# Side-chain replacements in a nanobody modelled against RlpA

The target is the bacterial probable endolytic peptidoglycan transglycosylase RlpA.

Target sequence: MASGTCGASYYAEGRMTASGERFNPSAMTAAHKTLPLGSRVRVTNPRNGDSVTVRINDRGPYVGGRCLDLSRAAFAAIGDIGAGVMRVKYEVLAR

Starting nanobody (VHH), numbered sequentially along the chain: QWQLVESGGGLVQAGGSLRLSCTASGFTVSRRVMGWYRQTAGNEREWVAFITRRGTTNYADSVKGRFTISRDNAKNTVYLQMNSLKPEDTAVYYCATYSDLPPEGEGDFIYWGQGTPVTVSS

This is the structural model for those sequences.
């Protein structure tokens, strides 16, 4: 199972995700470059210990240093929306 | 068994206020992220506010400055104070939390209450 740390941000807006879903900023979802669509990932903010589990339903981000773009709701559950980005720990969950 | 019970909804005129309550059982609200979602007819549920374990609050842009989420740990209860209500705030409001583990069955990792309807008339 993959795990690590990376930078995370959140979607400003969106249309159709790579999985064919309409983007929903209120759902607990995320984008990742290569994880299989449908993967479940526990994302933890190490500064406060809060975590959220997201479903990968989209591709990206394609910016160095970031590996996850969270839905707005997922980011808001564990971080400060006003900060815009945060370092996270992630763990891909078994199916 | 986790349970979330919302209350405090009702009919109110625009410009008015309501306070929603959500009492949890089966878990401690201060040990989890707690929040509020709302749903209008024909639409998906939309995030409204979260309060984190350490008390940080985050709000959707549409409610920021008008709504305040808070909690009373002694009563294991989360509140949503809604001021300056607009007809656009009309929705069924759901208290929510999420699990670090997959929920029973398939789907999202958020647990919901049954909802409390709020109607804001002009």
């Amino acid at each position: 199972m993959a795990s690590g740390t990376c930078g995370a941000s959140y979607y400003a807006e969106g249309r159709m995700t790579a999985s064919g879903e309409r983007f929903n900023p209120s759902a607990m979802t995320a984008a990742h470059k290569t994880l299989p669509l449908g993967s479940r990932v526990r994302v933890t903010n190490p500064r406060n210990g809060d975590s959220v589990t997201v479903r990968i339903n989209d591709r990206g981000p394609y910016v160095g240093g970031r590996c996850l773009d969270l839905s707005r709701a997922a980011f808001a559950a564990i971080g400060d929306i006003g900060a815009g980005v945060m370092r996270v720990k992630y763990e891909v969950l078994a199916r | 068994q986790w349970q979330l019970v919302e209350s405090g909804g009702g009919l109110v005129q625009a410009g008015g206020s309501l306070r929603l309550s959500c009492t949890a059982s089966g878990f401690t609200v201060s040990r989890r992220v707690m929040g509020w979602y709302r749903q209008t007819a024909g639409n998906e549920r939309e995030w409204v506010a979260f309060i984190t374990r350490r008390g940080t609050t985050n709000y959707a842009d549409s409610v920021k400055g008008r709504f305040t989420i808070s909690r009373d740990n002694a009563k294991n209860t989360v509140y949503l104070q809604m001021n300056s209500l607009k007809p656009e705030d009309t929705a069924v409001y759901y208290c929510a939390t999420y699990s670090d583990l997959p929920p029973e069955g398939e789907g999202d990792f958020i647990y919901w209450g049954q909802g409390t309807p709020v109607t804001v008339s002009s």

Every structure and binding outcome below comes from computational prediction, not from measurement.

1. R32N replaces a binder CDR1 arginine that has no lasting contact with the target. Predicted binding is essentially unchanged, and the starting design remains the baseline. N32 also finds no steady partner. Binder R53 loses its hydrogen bond to the target G49 backbone and binder D61 its salt bridge to target R72, which suggests that neither interaction is essential.

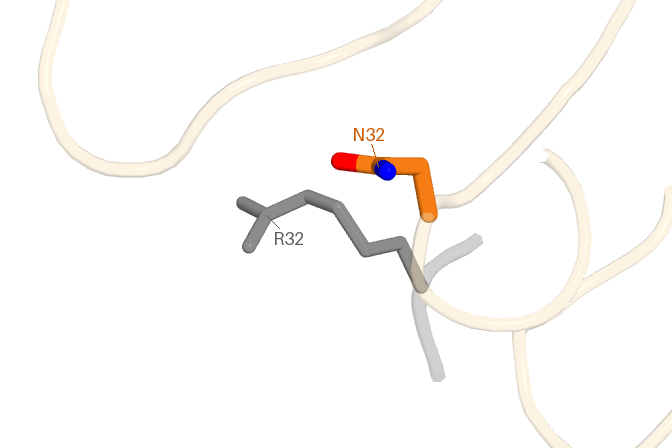
R32N is shown with the old side chain gray and the new one orange; target residues, blue in close-ups, are too distant to appear here. The close-ups each come from a single predicted structure, whose polar contacts are dashed; the text counts only contacts that most of the models share.

2. V33Y+R53Q alters the binder's CDR1 valine, which rests on target A77, and its CDR2 arginine, which forms a salt bridge with target D50 and hydrogen bonds to the N48 and G49 backbone. The pair is predicted to destabilize the complex severely and is discarded. No reliable binding arrangement emerges. Tyrosine may crowd A77 and glutamine gives up the charge pairing, but their effects cannot be separated.

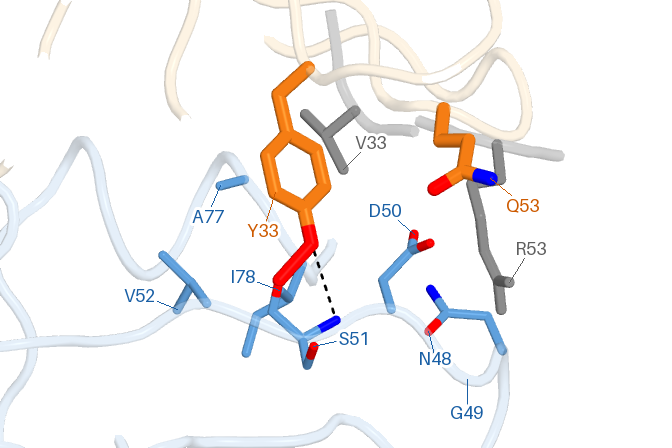
V33Y+R53Q is shown with target N48 through V52, A77 and I78.

3. R53K changes only the binder arginine that engages target N48, G49 and D50. The design is expected to bind about as well as the baseline, which stands. Lysine keeps the packing and salt bridge with D50 but loses the backbone hydrogen bonds, so a long, positive side chain appears sufficient here.

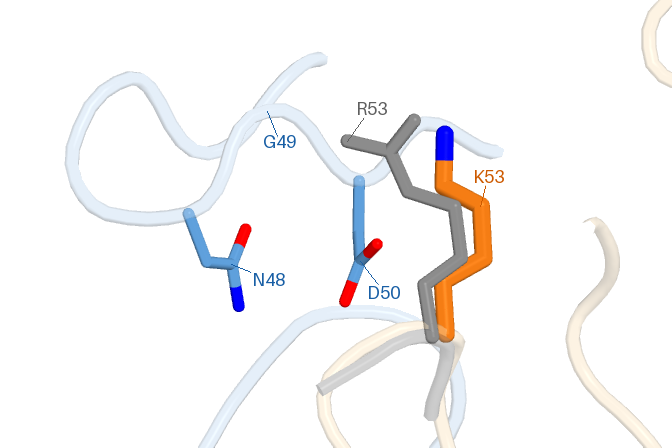
R53K is shown beside target N48, G49 and D50.

4. N58D replaces a binder CDR2 asparagine that hydrogen-bonds to the backbone of target A76, G79 and I81 and lies against A76 and I81. A much weaker binder is expected, and N58 stays. The model cannot place this design with confidence. Aspartate has a similar shape but lacks the amide donor, and its negative charge would probably face backbone carbonyl oxygens at the end of the target helix.

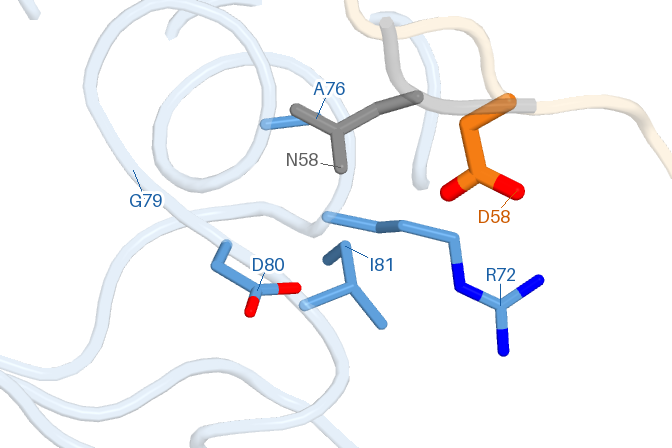
N58D is shown with target R72, A76, G79, D80 and I81.

5. F50W enlarges a binder CDR2 ring that covers target M28, A73, A76 and A77. The replacement is predicted to stabilize the complex and enters the baseline. Tryptophan still lies on A76 and A77 and adds a hydrogen bond to the A73 backbone. The small alanines probably leave the helix backbone accessible, suiting a flat ring that also carries an NH donor.

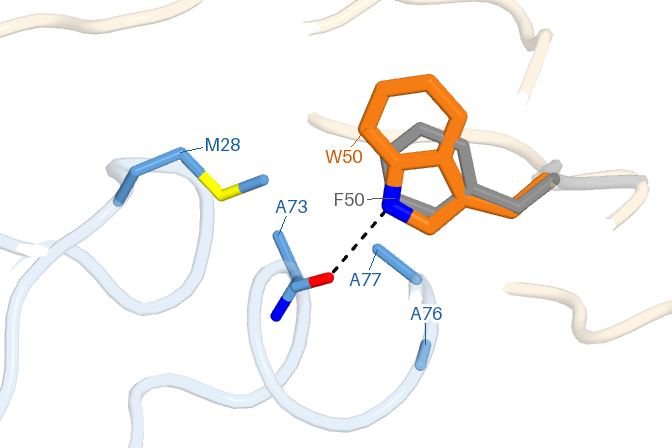
F50W is shown against target M28, A73, A76 and A77.

6. V33S puts a small polar residue in place of the binder valine touching target A77. This design is expected to be a stronger binder and becomes the baseline. Serine hydrogen-bonds to target D50 and the A77 backbone. Nearby, binder T52 now meets target I78, while binder R53 gains packing against target G49 and a main-chain hydrogen bond to D50. The hydroxyl seems to satisfy polar groups that valine cannot, and its small size may let CDR2 settle closer.

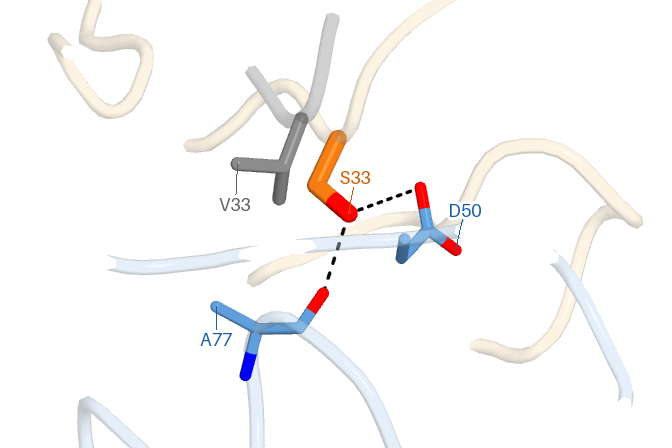
V33S is shown with target D50 and A77.

7. W50F+L101Y reverts the binder tryptophan contacting target A73, A76 and A77, and changes a CDR3 leucine with no steady partner. The combination is predicted to destabilize the complex and is not kept. F50 recovers its earlier packing but cannot hydrogen-bond to A73, and Y101 makes no lasting contact. Hydrogen bonds from binder S33 to target D50 and binder R53 to target N48 also disappear. Given design 5, loss of the indole is the likelier cause, although Y101 may contribute.

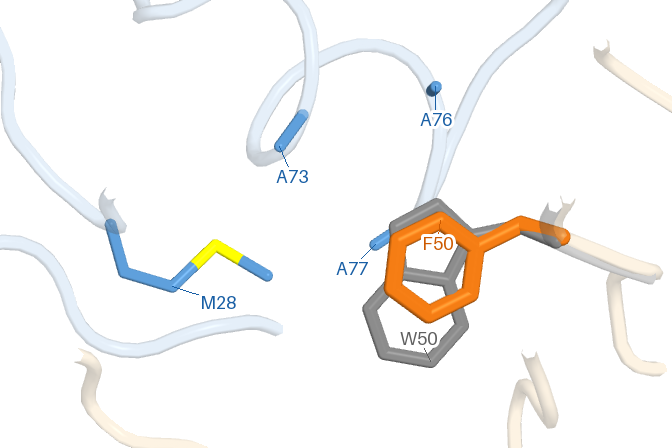
W50F is shown against target M28, A73, A76 and A77.

8. D100P replaces a binder CDR3 aspartate that, in the current baseline, only grazes target R42. The prediction is a weaker binder, so the baseline holds. Proline grazes R42 too, and binder R54 gains a hydrogen bond to the target R47 backbone. These contacts do not explain the decline.

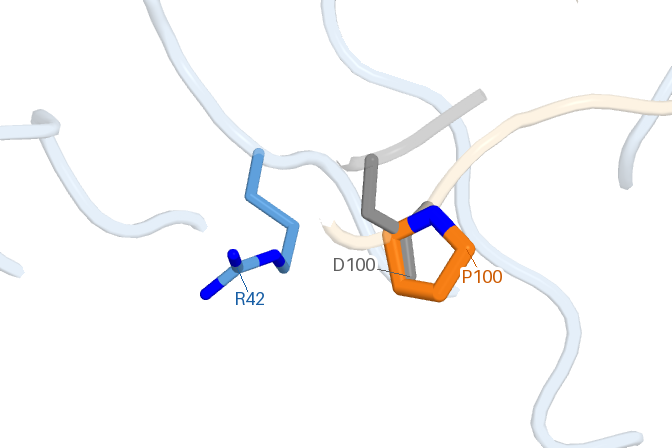
D100P is shown near target R42.

9. T52L+N58H changes the binder threonine lying against target I78 and the asparagine bonded to the backbone of target A76, G79 and I81. Together they are predicted to destabilize the complex, and neither is retained. L52 reaches target D50, A77 and I78. H58 touches target A76, G79 and D80 but hydrogen-bonds only to G79. Binder S33, R54 and T56 lose contacts with target D50, N48 and D80, respectively. The added bulk may disturb a close polar fit, though neither replacement can be singled out.

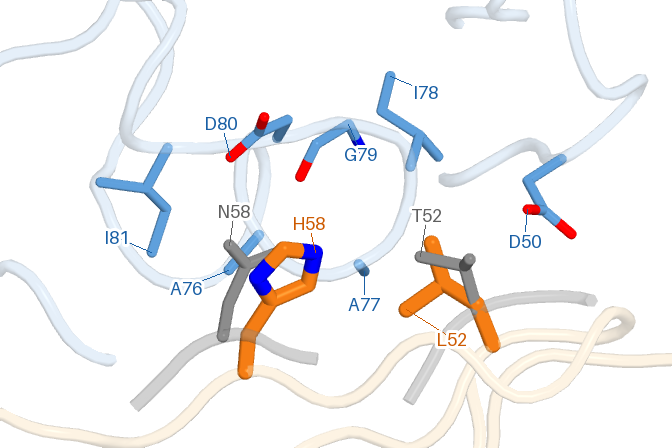
T52L+N58H is shown with target D50 and A76 through I81.

10. S33N+I110F replaces the binder serine bridging target D50 and A77 and a CDR3 isoleucine resting on target M28. The design is expected to be a far weaker binder and is dropped. Its placement is too uncertain for contacts to be assigned. Both side chains grow, so crowding at either site is plausible.

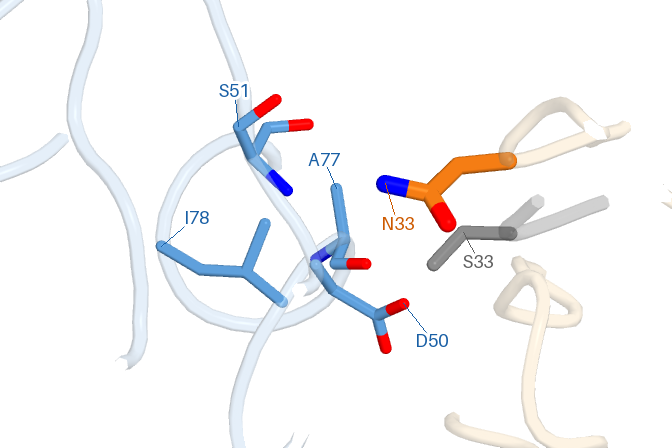
S33N is shown with target D50, S51, A77 and I78.

11. R54T+D100P shortens the binder CDR2 residue lying against target N48 and again replaces the aspartate that skims target R42. The pair is predicted to stabilize the complex, and both replacements join the baseline. T54 and P100 keep their predecessors' contacts, while binder R53 loses its hold on target G49, so the contacts offer no clear explanation. Because D100P alone is unfavorable on the same baseline in design 8, the gain appears to depend on R54T, whether by itself or in concert with the proline.

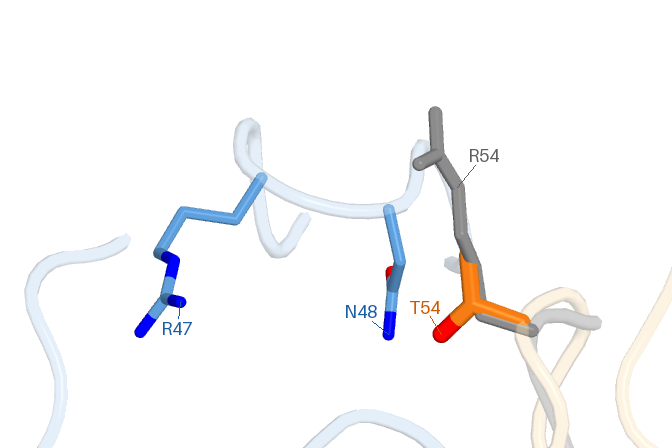
R54T is shown beside target R47 and N48.

12. R32K exchanges one positive residue for another at a binder position now in marginal contact with target D50. A weaker binder is expected, and R32 remains. Lysine is equally peripheral, but binder Y98 loses its hydrogen bond and packing with D50, while binder R53 gains contacts with target G49 and D50. An indirect rearrangement may be responsible, since asparagine is tolerated here in the starting background.

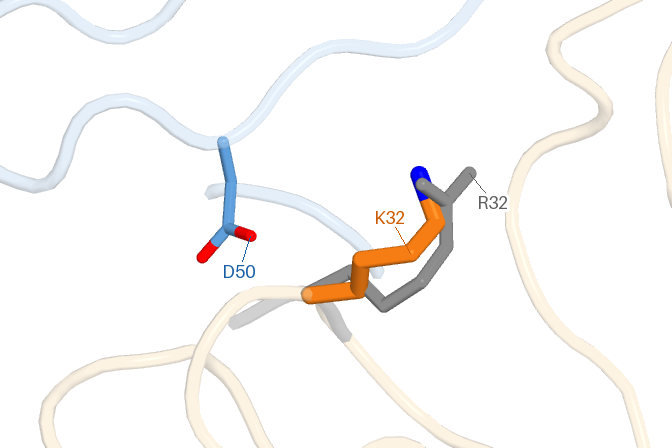
R32K is shown near target D50.

13. E104W+F109P alters a binder CDR3 glutamate that brushes target R40 and a phenylalanine spread across target strand residues R40, T53, V54 and R55. The replacements are predicted to destabilize the complex and are set aside. W104 only skims target R42, and P109 touches just M28. Binder Y98 also lets go of target D50, which binder R53 now packs against. Loss of the aromatic cover over the strands is a plausible cause, but neither replacement is tested alone.

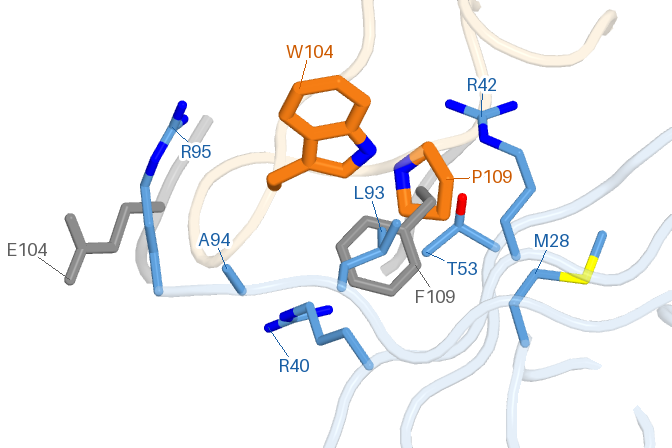
E104W+F109P is shown with target residues including M28, R40, R42 and T53.

14. G105Y adds a large ring at a binder CDR3 position on the fringe of target R40 and R95. The predicted effect is neutral, and the baseline keeps glycine. Tyrosine makes no persistent contact, so it probably stays exposed to solvent.

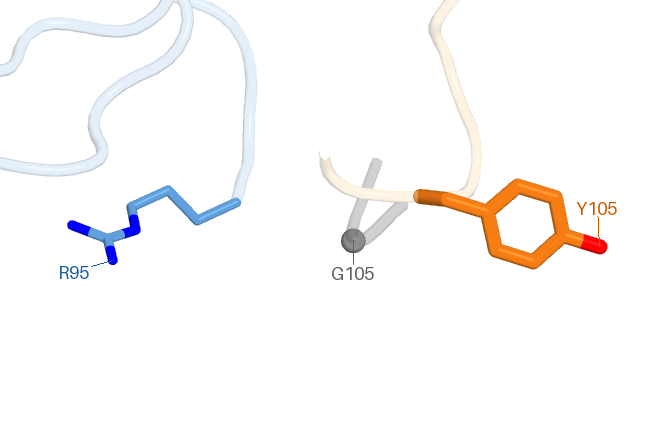
G105Y is shown near target R95.

15. Y98D replaces a binder CDR3 tyrosine that lies along target D50, S51 and V52 and hydrogen-bonds to D50 and the S51 backbone. Expected binding is about the same, leaving the baseline in place. Aspartate keeps the V52 contact and forms a salt bridge with target R42, while binder R53 gains contacts with target G49 and D50. These gains may be offset by the lost tyrosine hydrogen bonds and by binder R32 approaching the like-charged R42.

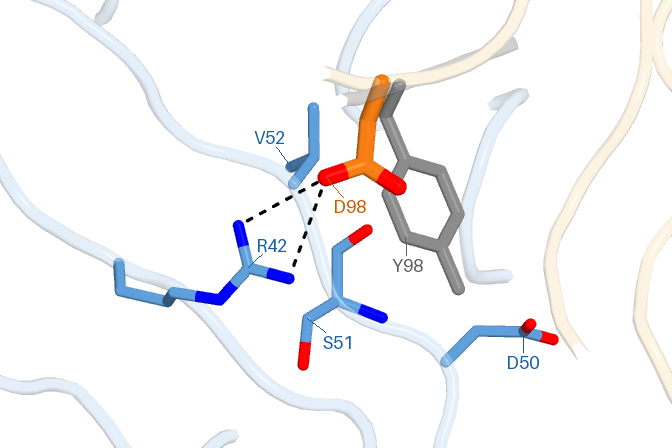
Y98D is shown with target R42, D50, S51 and V52.

16. Y98T puts a short, branched alcohol in place of the same binder tyrosine along target D50, S51 and V52. It is predicted to stabilize the complex and is carried into the baseline. Threonine preserves the S51 backbone hydrogen bond and the V52 packing. It gives up D50, but binder R53 now packs there and bonds to the target G49 backbone. Since aspartate permits the same R53 contacts, threonine's advantage may lie in making room while still bonding to S51.

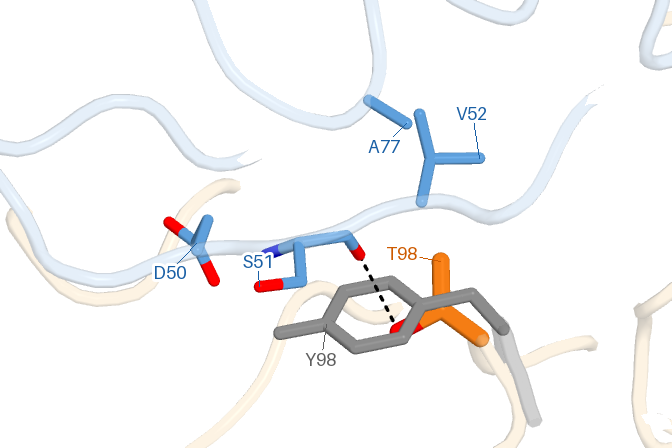
Y98T is shown with target D50, S51, V52 and A77.

17. R53H+T54I changes the binder arginine that engages target N48, G49 and D50 and the adjacent threonine touching N48. The result is expected to be a weaker binder and is not adopted. H53 packs against and hydrogen-bonds to N48 and D50 but loses G49, while I54 still meets N48. A shorter, mostly neutral histidine may suit the acidic D50 less well, or isoleucine may suit the polar N48 poorly.

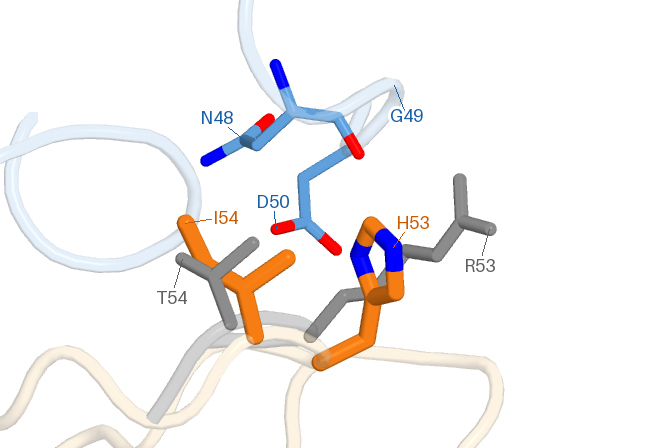
R53H+T54I is shown beside target N48, G49 and D50.

18. N58L substitutes a similarly sized hydrocarbon for the binder amide bonded to the backbone of target A76, G79 and I81. It is predicted to destabilize the complex greatly, so the baseline retains N58. No dependable model of the complex results. Leucine cannot form side-chain hydrogen bonds, and together with N58D this suggests that the site needs asparagine's pairing of donor and acceptor as well as its size.

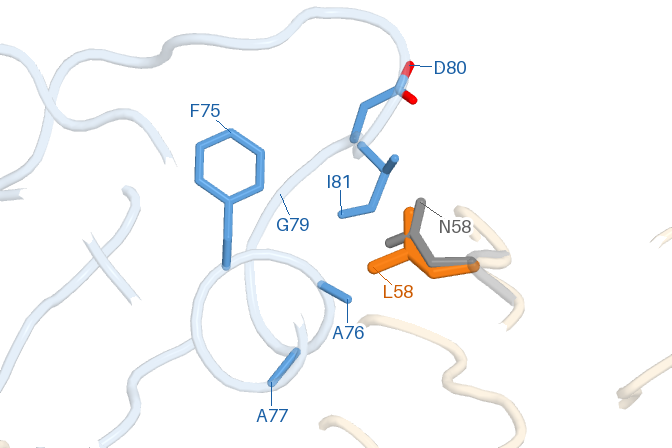
N58L is laid onto the earlier design's pose, with target F75, A76, A77, G79, D80 and I81.

The best design overall is design 16, which carries V33S+F50W+R54T+Y98T+D100P. Its interface is modelled with confidence, and it is expected to be a much stronger binder than the starting nanobody.

Final sequence: QWQLVESGGGLVQAGGSLRLSCTASGFTVSRRSMGWYRQTAGNEREWVAWITRTGTTNYADSVKGRFTISRDNAKNTVYLQMNSLKPEDTAVYYCATTSPLPPEGEGDFIYWGQGTPVTVSS

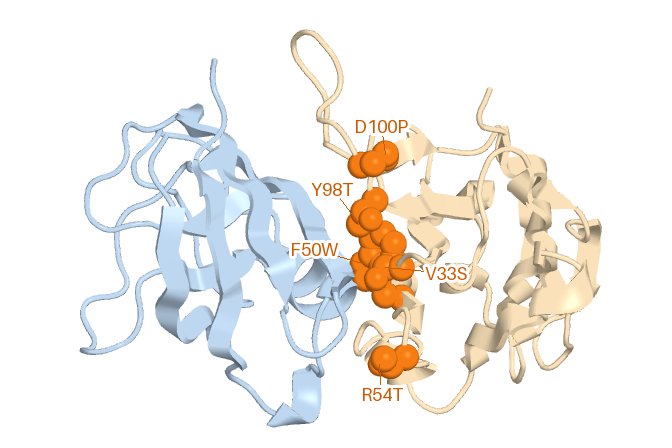
The whole final complex is shown with the target pale blue, the binder pale orange and the side chains that differ from the start as orange spheres.

The predictions favor a binder that hydrogen-bonds to the target's exposed backbone, especially from A73 to I81. The clearest preference is for asparagine at binder position 58, facing target A76, G79 and I81. Binder position 50 favors tryptophan, which covers the helical alanines and bonds to target A73. Position 33 favors a small hydroxyl bridging target A77 and D50.

Along target N48 to V52, the models favor arginine at binder position 53, with lysine comparable in the starting background, and threonine at 98. Threonine at 54 is supported only in combination with P100. Binder F109 and I110 supply hydrophobic cover over the target strands and M28. Framework residues Y37, E44, W47 and D61 contact a patch that includes target N24, S26 and R72, but are never varied.

The predictions argue most firmly against an acidic or purely hydrophobic side chain at binder position 58. With less certainty, because the replacements come in pairs, they also disfavor larger residues at 33, loss of the positive charge at 53 and removal of the ring at 109. Aromatic residues at binder positions 101, 104 and 105 find little to touch and show no predicted benefit.